Sequence changes in a minibinder against an addiction module antidote protein

The target was an addiction module antidote protein from an unclassified Bifidobacterium.

Target sequence: METAMKKPAPTNETFSEFNVSDYLNTKEDAENYLKEVIAEADGIEDEDEATSMIVAALGEVAKAQKKMTSIADRANVGRSSLYKSLKKGANPSFRTVYSALRELFGGASPLLPRQVA

Starting binder sequence: MSIEELLDKLGKFGKDYKGFKKAYEYILKIRDRKEKKKIIREMRRTLRLLKSRAKKKIKKKNGNDKDKEEINILQKIEKELDKLE

Folding the sequences together gives this model.
């Protein structure tokens, strides 16, 4: 006789997302946010979890800065394809990631020491 | 002061704080630990971002007692989030 396990409550339909993009009002805030997420990811051993955090953060920054179209153009992909590639769990090409960094920050600023504004 | 009261006070500093209260209410209902940790992590990152904004205002000597109060409230909320698993 198998013990009945209580099923997890379904939360998808009532889930109200915390929308971080509402807090990314300036390029400086967006850069600082991304640098913080990357620093957190550096401490995560699971490659899928770490990558997912950074990809999702990049998508939120791109959305908040209204750069999705220009990033898609630079990366030579459709806008719909870019949206999908910058979601949690996605695995975008390095070209897509680098195009986003160049459009958002003019280069690989997350890899450089922080500059005081 | 309860976390609900702190979140209400945070709301006085602008519309962009209102999402914290909604996220907190959702966290209280979640049974999935991974989903809960994800949302708490995102809230904590955003609180630190908002603290950095307020500290920058003070450093530039454009800050006031309201900016110091904001930092204190943000620090207290962050501390309360640490108590939630």
């Amino acid at each position: 006789m198998e013990t009945a396990m209580k099923k997890p409550a379904p939360t998808n339909e009532t889930f109200s997302e915390f929308n971080v993009s509402d807090y990314l009002n300036t390029k400086e805030d967006a850069e600082n946010y991304l640098k913080e997420v990357i620093a957190e990811a550096d401490g995560i051993e699971d490659e899928d979890e770490a990558t997912s955090m950074i990809v999702a953060a990049l998508g939120e920054v791109a959305k908040a800065q209204k750069k999705m179209t220009s990033i898609a153009d630079r990366a030579n992909v459709g806008r719909s394809s870019l949206y999908k590639s910058l979601k949690k769990g996605a695995n975008p090409s390095f070209r897509t990631v680098y195009s986003a960094l160049r459009e958002l920050f003019g280069g690989a600023s997350p890899l450089l020491p922080r500059q005081v504004a | 002061m309860s976390i609900e009261e702190l979140l209400d006070k945070l709301g006085k500093f602008g519309k962009d704080y209102k999402g914290f209260k909604k996220a907190y209410e959702y966290i209280l209902k979640i049974r999935d630990r991974k989903e809960k940790k994800k949302i708490i992590r995102e809230m904590r990152r955003t609180l630190r971002l908002l603290k950095s904004r307020a500290k920058k205002k003070i450093k530039k000597k454009n800050g006031n007692d309201k900016d110091k109060e904001e930092i204190n409230i943000l620090q207290k909320i962050e501390k309360e989030l640490d108590k939630l698993e």

All structures and binding effects described here came from computation, and none was measured.

The K37R variant was compared with the starting binder, which served as the first working design, and its predicted binding was judged equivalent. Neither lysine nor arginine held a steady contact with the target from this position in helix 3. Binder E42 lost its packing against target F18 at no apparent cost, and the change was not kept.

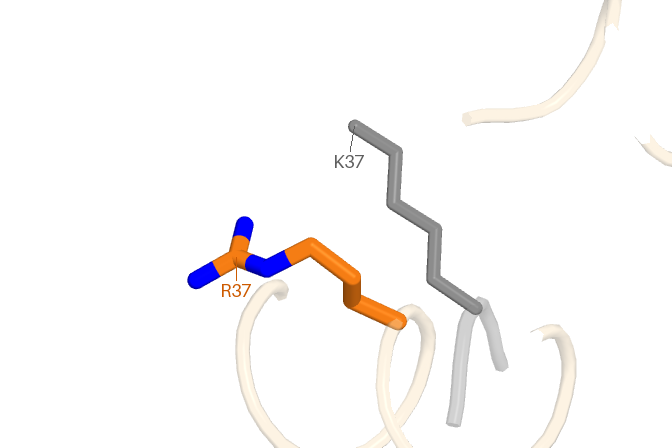
Binder change K37R, with the old side chain in gray and the new one in orange; target residues, blue in close-ups, are too distant to appear here. Each close-up shows one of several predicted models, with close polar atoms joined by dashes; the text goes by what most predictions agree on, which may be fewer bonds.

When placed in the working design, D16F/E35I/R45N/L49Y appeared unfavorable to predicted binding and was set aside. The variant could not be positioned reliably, so its contacts were unknown. Beforehand, binder R45 had lain across target Y33 and V37 and formed a salt bridge with E40, binder L49 had rested on target D29, and binder D16 had made a backbone hydrogen bond to target Y23. A short, neutral asparagine would probably lack the reach of R45, although no single change could be blamed.

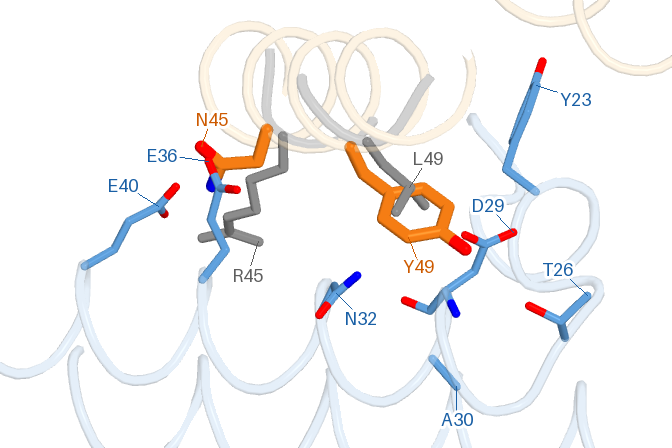
L49Y and R45N, laid onto the earlier design's pose, with target residues including D29, N32, E36 and E40.

The I39W variant was predicted to engage the target about as strongly as the working design did. Tryptophan at this helix 3 position met target F15 just as isoleucine had, and binder I27 also came to rest on that ring. The added nonpolar bulk brought no evident benefit, so I39 stayed.

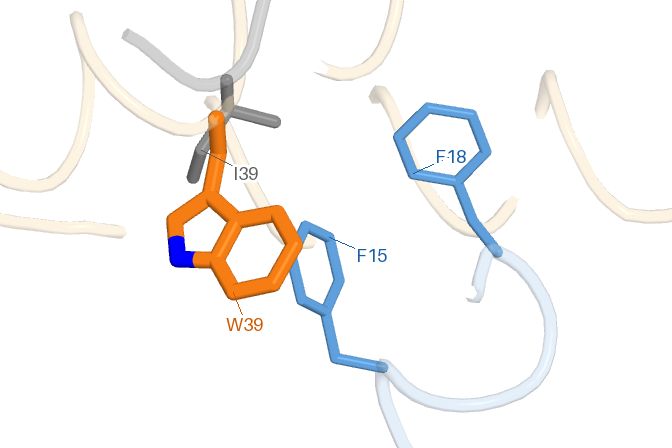
I39W beside target F15 and F18.

In helix 3, L49V strengthened predicted binding. Leucine had packed only against target D29, whereas valine also met N32 and Y33. Valine is shorter and branches close to the backbone, which may have let it fit more snugly against the target helix. The change entered the working design.

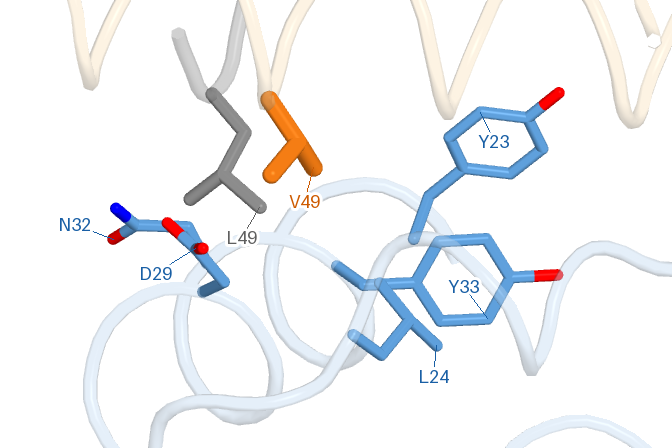
L49V among target Y23, L24, D29, N32 and Y33.

The Y26I/K38R/E42I/R48G variant was assessed next, and its modelled binding was much like that of the working design. In a shifted pose, binder I26 still met target F15, which binder R38 only grazed, and binder I42 reached target V20 as well as F18. Glycine at position 48 gave up the salt bridge to target E36, while binder K22 gained one to target E17. Gains and losses may have cancelled, and the set was not adopted.

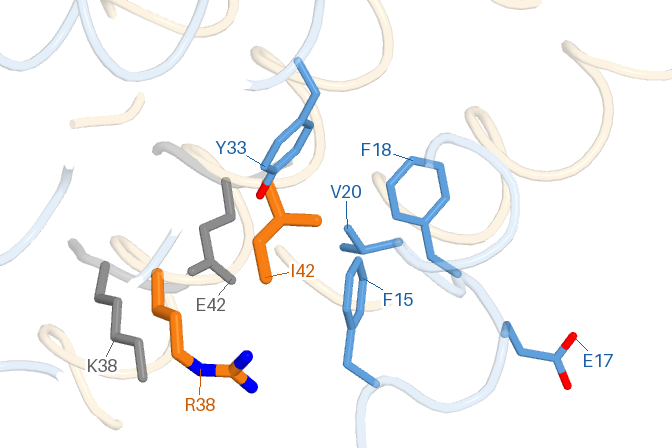
E42I and K38R with target F15, E17, F18, V20 and Y33.

Introduced together, T46V/S52K appeared highly favorable to predicted binding, and both changes were carried forward. Binder T46 had sat against target F18 and Y23; valine, similar in shape but with a methyl in place of the hydroxyl, kept both and added V20. Further along helix 3, S52 had merely brushed target N32, whereas lysine packed against it and formed a salt bridge with target E36, despite lying near the like charge of target R114. A better match to the nonpolar patch and the new charge pair were both plausible sources of the large gain.

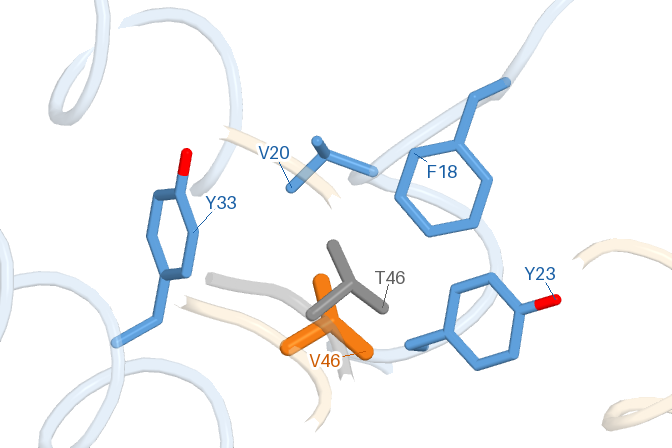
T46V with target F18, V20, Y23 and Y33.

The D82A variant was expected to bind about as tightly as the working design and was not retained. This helix 4 position had no lasting contact with the target as either residue. Elsewhere, binder I39 gained packing against target F18, and binder D16 lost its backbone hydrogen bond to target Y23.

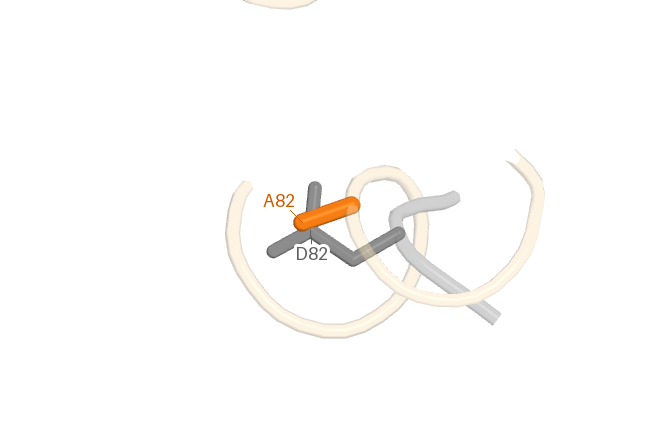
D82A in the binder, with no target residue near enough to be drawn.

The helix 3 combination M43R/V46A/V49F/K56Y greatly weakened predicted binding and was rejected. No dependable pose emerged, leaving only the former contacts as a guide. Arginine put a charge where binder M43 had touched target F18, and alanine shortened the side chain that had covered target F18, V20 and Y23. Phenylalanine added bulk where valine had outperformed leucine, and tyrosine could not reproduce the salt bridge from binder K56 to target E28. Any of these could have contributed.

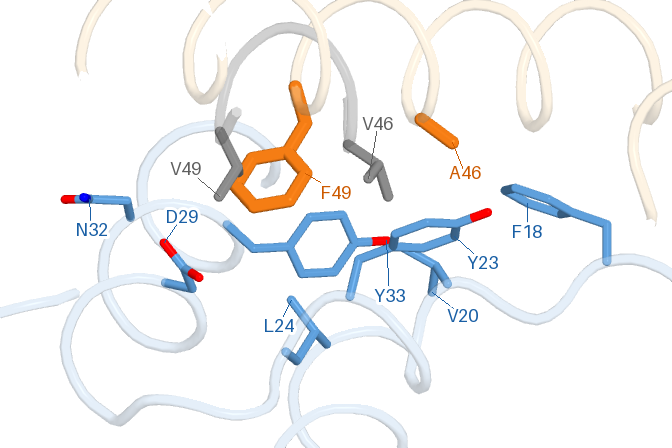
V49F and V46A with target residues including F18, V20, Y23, D29 and Y33.

The Y26T/E35I/R45Y/R53F variant was weighed against the working design, and its computed binding was judged far worse. It had no trustworthy placement on the target and was discarded. Binder Y26 had rested on target E17, and binder E35 had lacked a steady partner. Binder R45 and R53 had formed salt bridges with target E40 and D29, respectively, so removing both positive charges opposite this acidic surface was a possible cause.

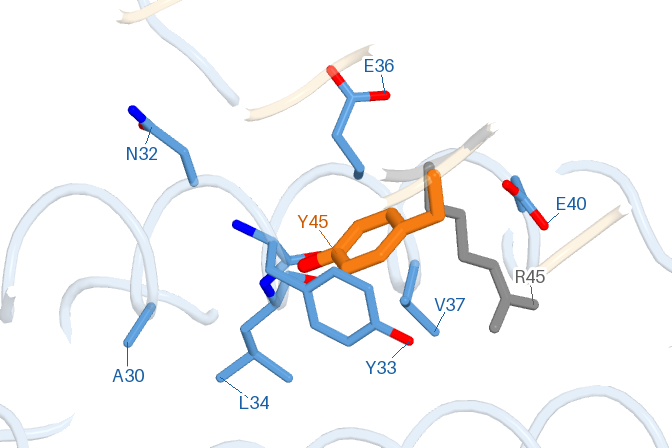
R45Y, laid onto the earlier design's pose, with target residues including Y33, E36, V37 and E40.

On its own, E35A seemed inconsequential for predicted binding. Neither residue engaged the target steadily from this part of helix 3. The backbone hydrogen bond between binder D16 and target Y23 again disappeared without an evident penalty, and the working design stayed as it was.

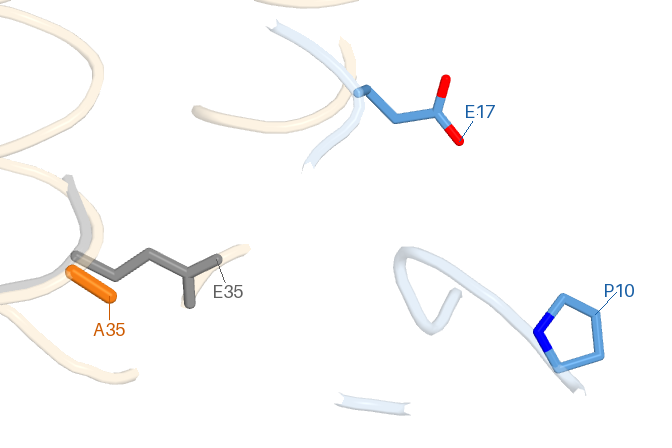
E35A with target P10 and E17.

The R48K variant was modelled as binding about as strongly as the working design and was not kept. Binder R48 had leaned on target E36 while pairing with E40; lysine both leaned on and paired with E36. Binder K52 meanwhile lost its own bridge to target E36, suggesting that these neighboring basic residues could trade partners at little cost.

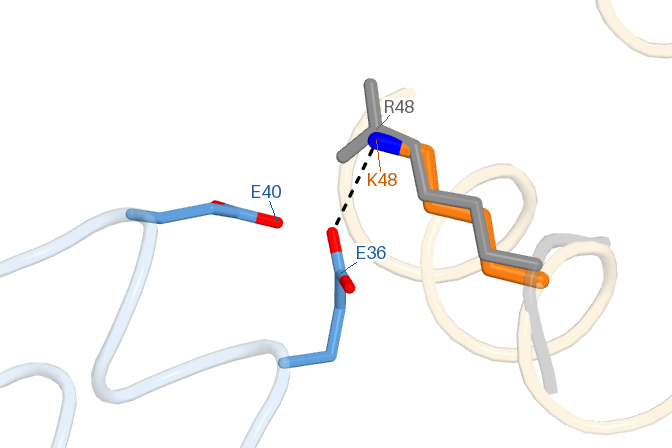
R48K beside target E36 and E40.

Spread over helices 2 and 3, F20M/K29M/I39T/R48K left predicted binding essentially as it was. The pose shifted, and binder M20 kept the contact with target Y23 but not the one that phenylalanine had made with F18. Binder T39 and I27 now packed against target F18, while binder E42 left it. Binder M29 reached target F15, and binder K48 again paired with target E36. The contacts seemed simply to have been redistributed, and none of the changes was adopted.

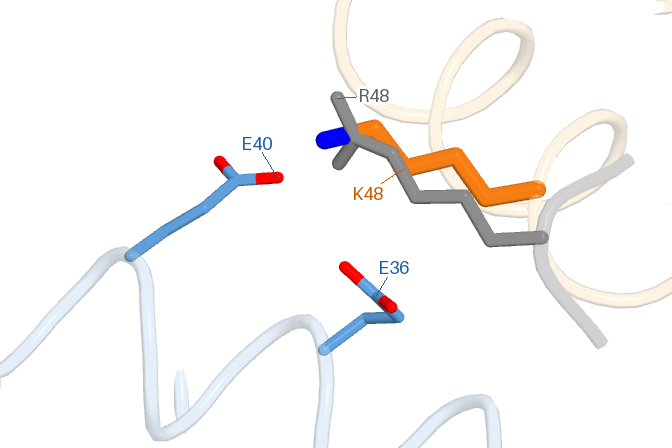
R48K in the combined variant, with target E36 and E40.

When Y26D/R41K was evaluated against the working design, its predicted binding was judged worse, and the pair was dropped. Binder Y26, in helix 2, had packed against target E17, whereas aspartate only skimmed S16. Binder R41 had lightly touched target E40, E49 and M53, and lysine held none of them. The pose also moved, bringing binder K38 near the like charge of target K88. An acid beside target E17 may have been unwelcome, but its effect could not be separated from that of R41K.

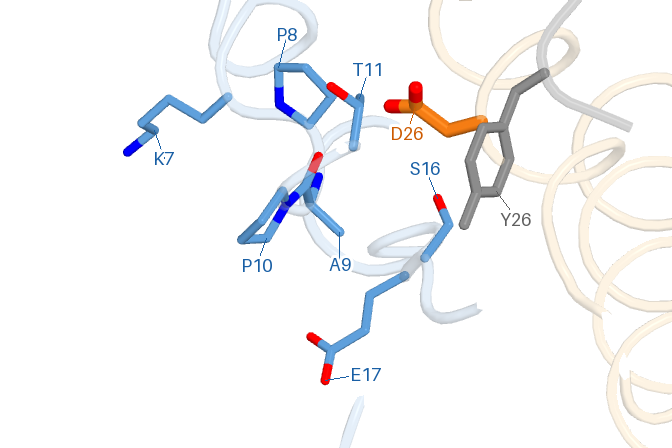
Y26D with target residues including P10, T11, S16 and E17.

The single change R53N appeared unfavorable to modelled binding. Arginine had formed a salt bridge from helix 3 to target D29, and asparagine replaced it with a hydrogen bond to the same residue. A short, neutral donor was apparently a poor substitute for a long, positive side chain opposite this carboxylate, so R53 was retained.

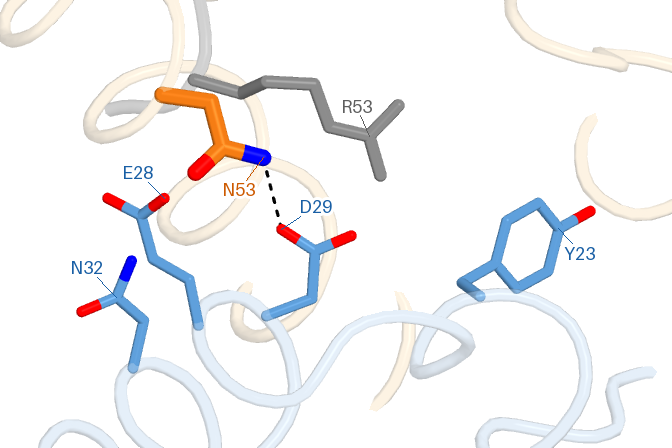
R53N with target Y23, E28, D29 and N32.

The D16E/V46I variant was predicted to hold the target about as firmly as the working design did. In the binder loop, E16 preserved the backbone hydrogen bond to target Y23 and added packing there. Binder I46 kept target F18 and Y23 but exchanged V20 for Y33, while binder E42 left target F18 and hydrogen-bonded to Y33. Position 46 seemed to accept a slightly larger branched side chain without profiting from it, and the working design was unchanged.

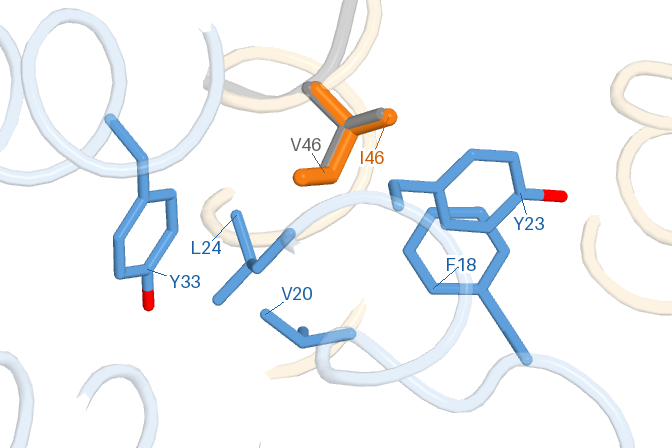
V46I among target F18, V20, Y23, L24 and Y33.

Taken together, D16N/R45L/N62K/E85L had little effect on computed binding and was not carried forward. Binder N16 maintained the backbone bond to target Y23, and loop positions 62 and 85 stayed out of contact. Leucine at position 45 lost the salt bridge to target E40 but packed against Y33, E36 and V37, while binder R41 gained a bridge to target E49 and packing against M53. Charge at position 45 thus seemed dispensable in this setting, perhaps because R41 compensated.

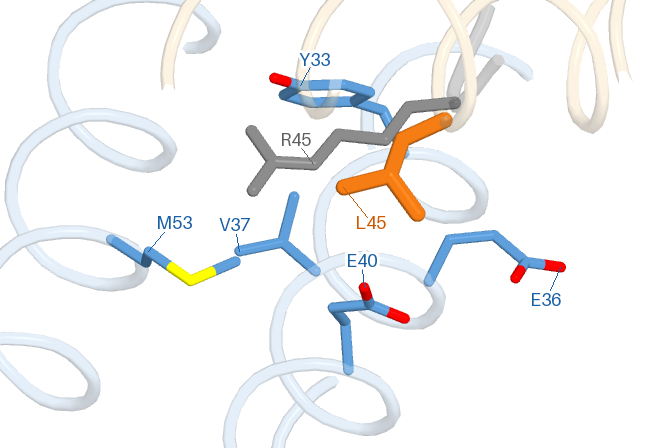
R45L with target Y33, E36, V37, E40 and M53.

The K15I/K18N/K38D/R45W variant was compared with the working design, and its predicted binding was judged better. None of the three lysines had held a steady contact. Binder I15 now packed against target Y23, and binder D38 formed a salt bridge with target K88, while binder N18 remained unengaged. Tryptophan at position 45 kept the packing against target Y33, V37 and E40, extended it to E36 and M53, and replaced the salt bridge to E40 with a hydrogen bond. Binder K37 and R41 also gained bridges to target E49, and binder F20 a backbone hydrogen bond to target Y23. Broader packing and the charge reversal could each have helped, and all four changes entered the working design.

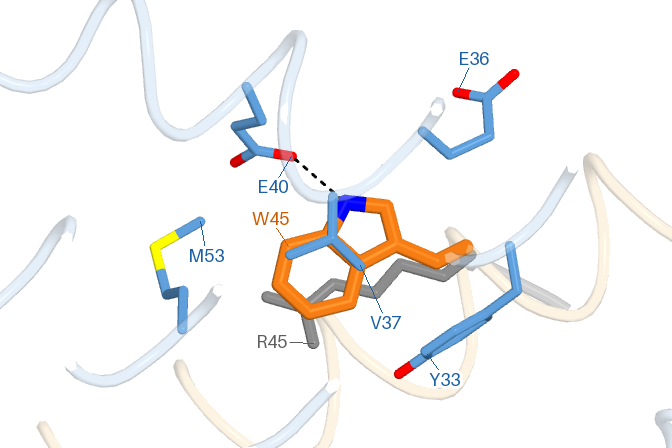
R45W with target Y33, E36, V37, E40 and M53.

Added to that design, E25R/K29R seemed to make no real difference to predicted binding and was not kept. Both helix 2 positions lacked steady target contacts before and after. Binder R53 gained packing against target D29, and binder D16 lost its backbone hydrogen bond to target Y23.

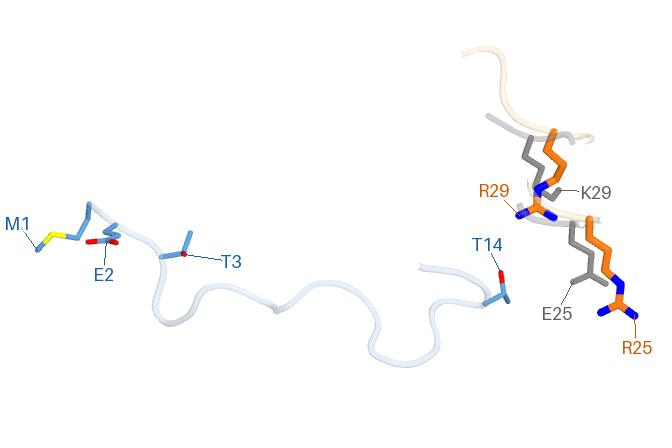
K29R and E25R with target M1, E2, T3 and T14.

The best design overall carried K15I/K18N/K38D/R45W/T46V/L49V/S52K. It was predicted to bind far better than the starting binder, and its interface was modelled with confidence.

Final binder sequence: MSIEELLDKLGKFGIDYNGFKKAYEYILKIRDRKEKKDIIREMRWVLRVLKKRAKKKIKKKNGNDKDKEEINILQKIEKELDKLE

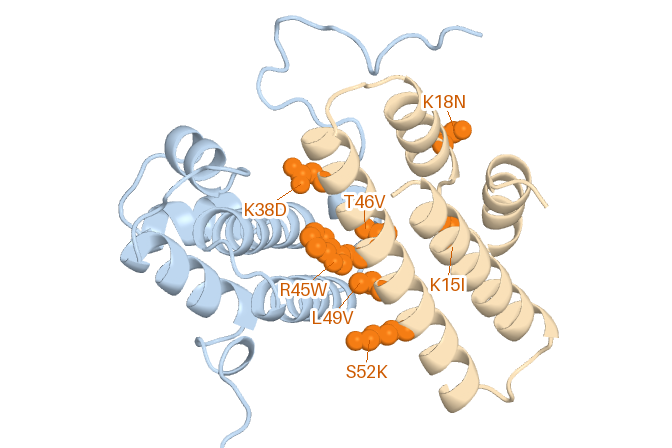
The whole final complex, with the target in pale blue, the binder in pale orange and the side chains that differ from the start as orange spheres.

The predictions favored an interface carried mainly by binder helix 3, with a nonpolar center. There they preferred a compact valine at position 49 against target D29, N32 and Y33, the only gain traced to a single change, and valine or isoleucine at position 46 against target F18 and Y23. Nonpolar binder residues I15, F20, A23 and M43 surrounded the same two rings, and binder Y26 met target F15. Position 45 suited a side chain able to cover target Y33 and V37, with tryptophan reaching most widely, although its benefit was seen only alongside other changes.

Around that center, the predictions favored complementary charge: basic binder residues at 37 and 41 facing target E49, at 48 and 52 facing E36, at 53 facing D29 and at 56 facing E28, with an acid at binder position 38 facing target K88. The clearest thing to avoid was exchanging binder R53 for a short, neutral residue. Aromatic rings at binder position 49, alanine at 46, arginine at 43, asparagine or tyrosine at 45, and aspartate at 26 with lysine at 41 were also suspect, though each was tested only in combination. Extra bulk at position 39, and changes at positions that stayed out of contact, offered no predicted advantage on their own.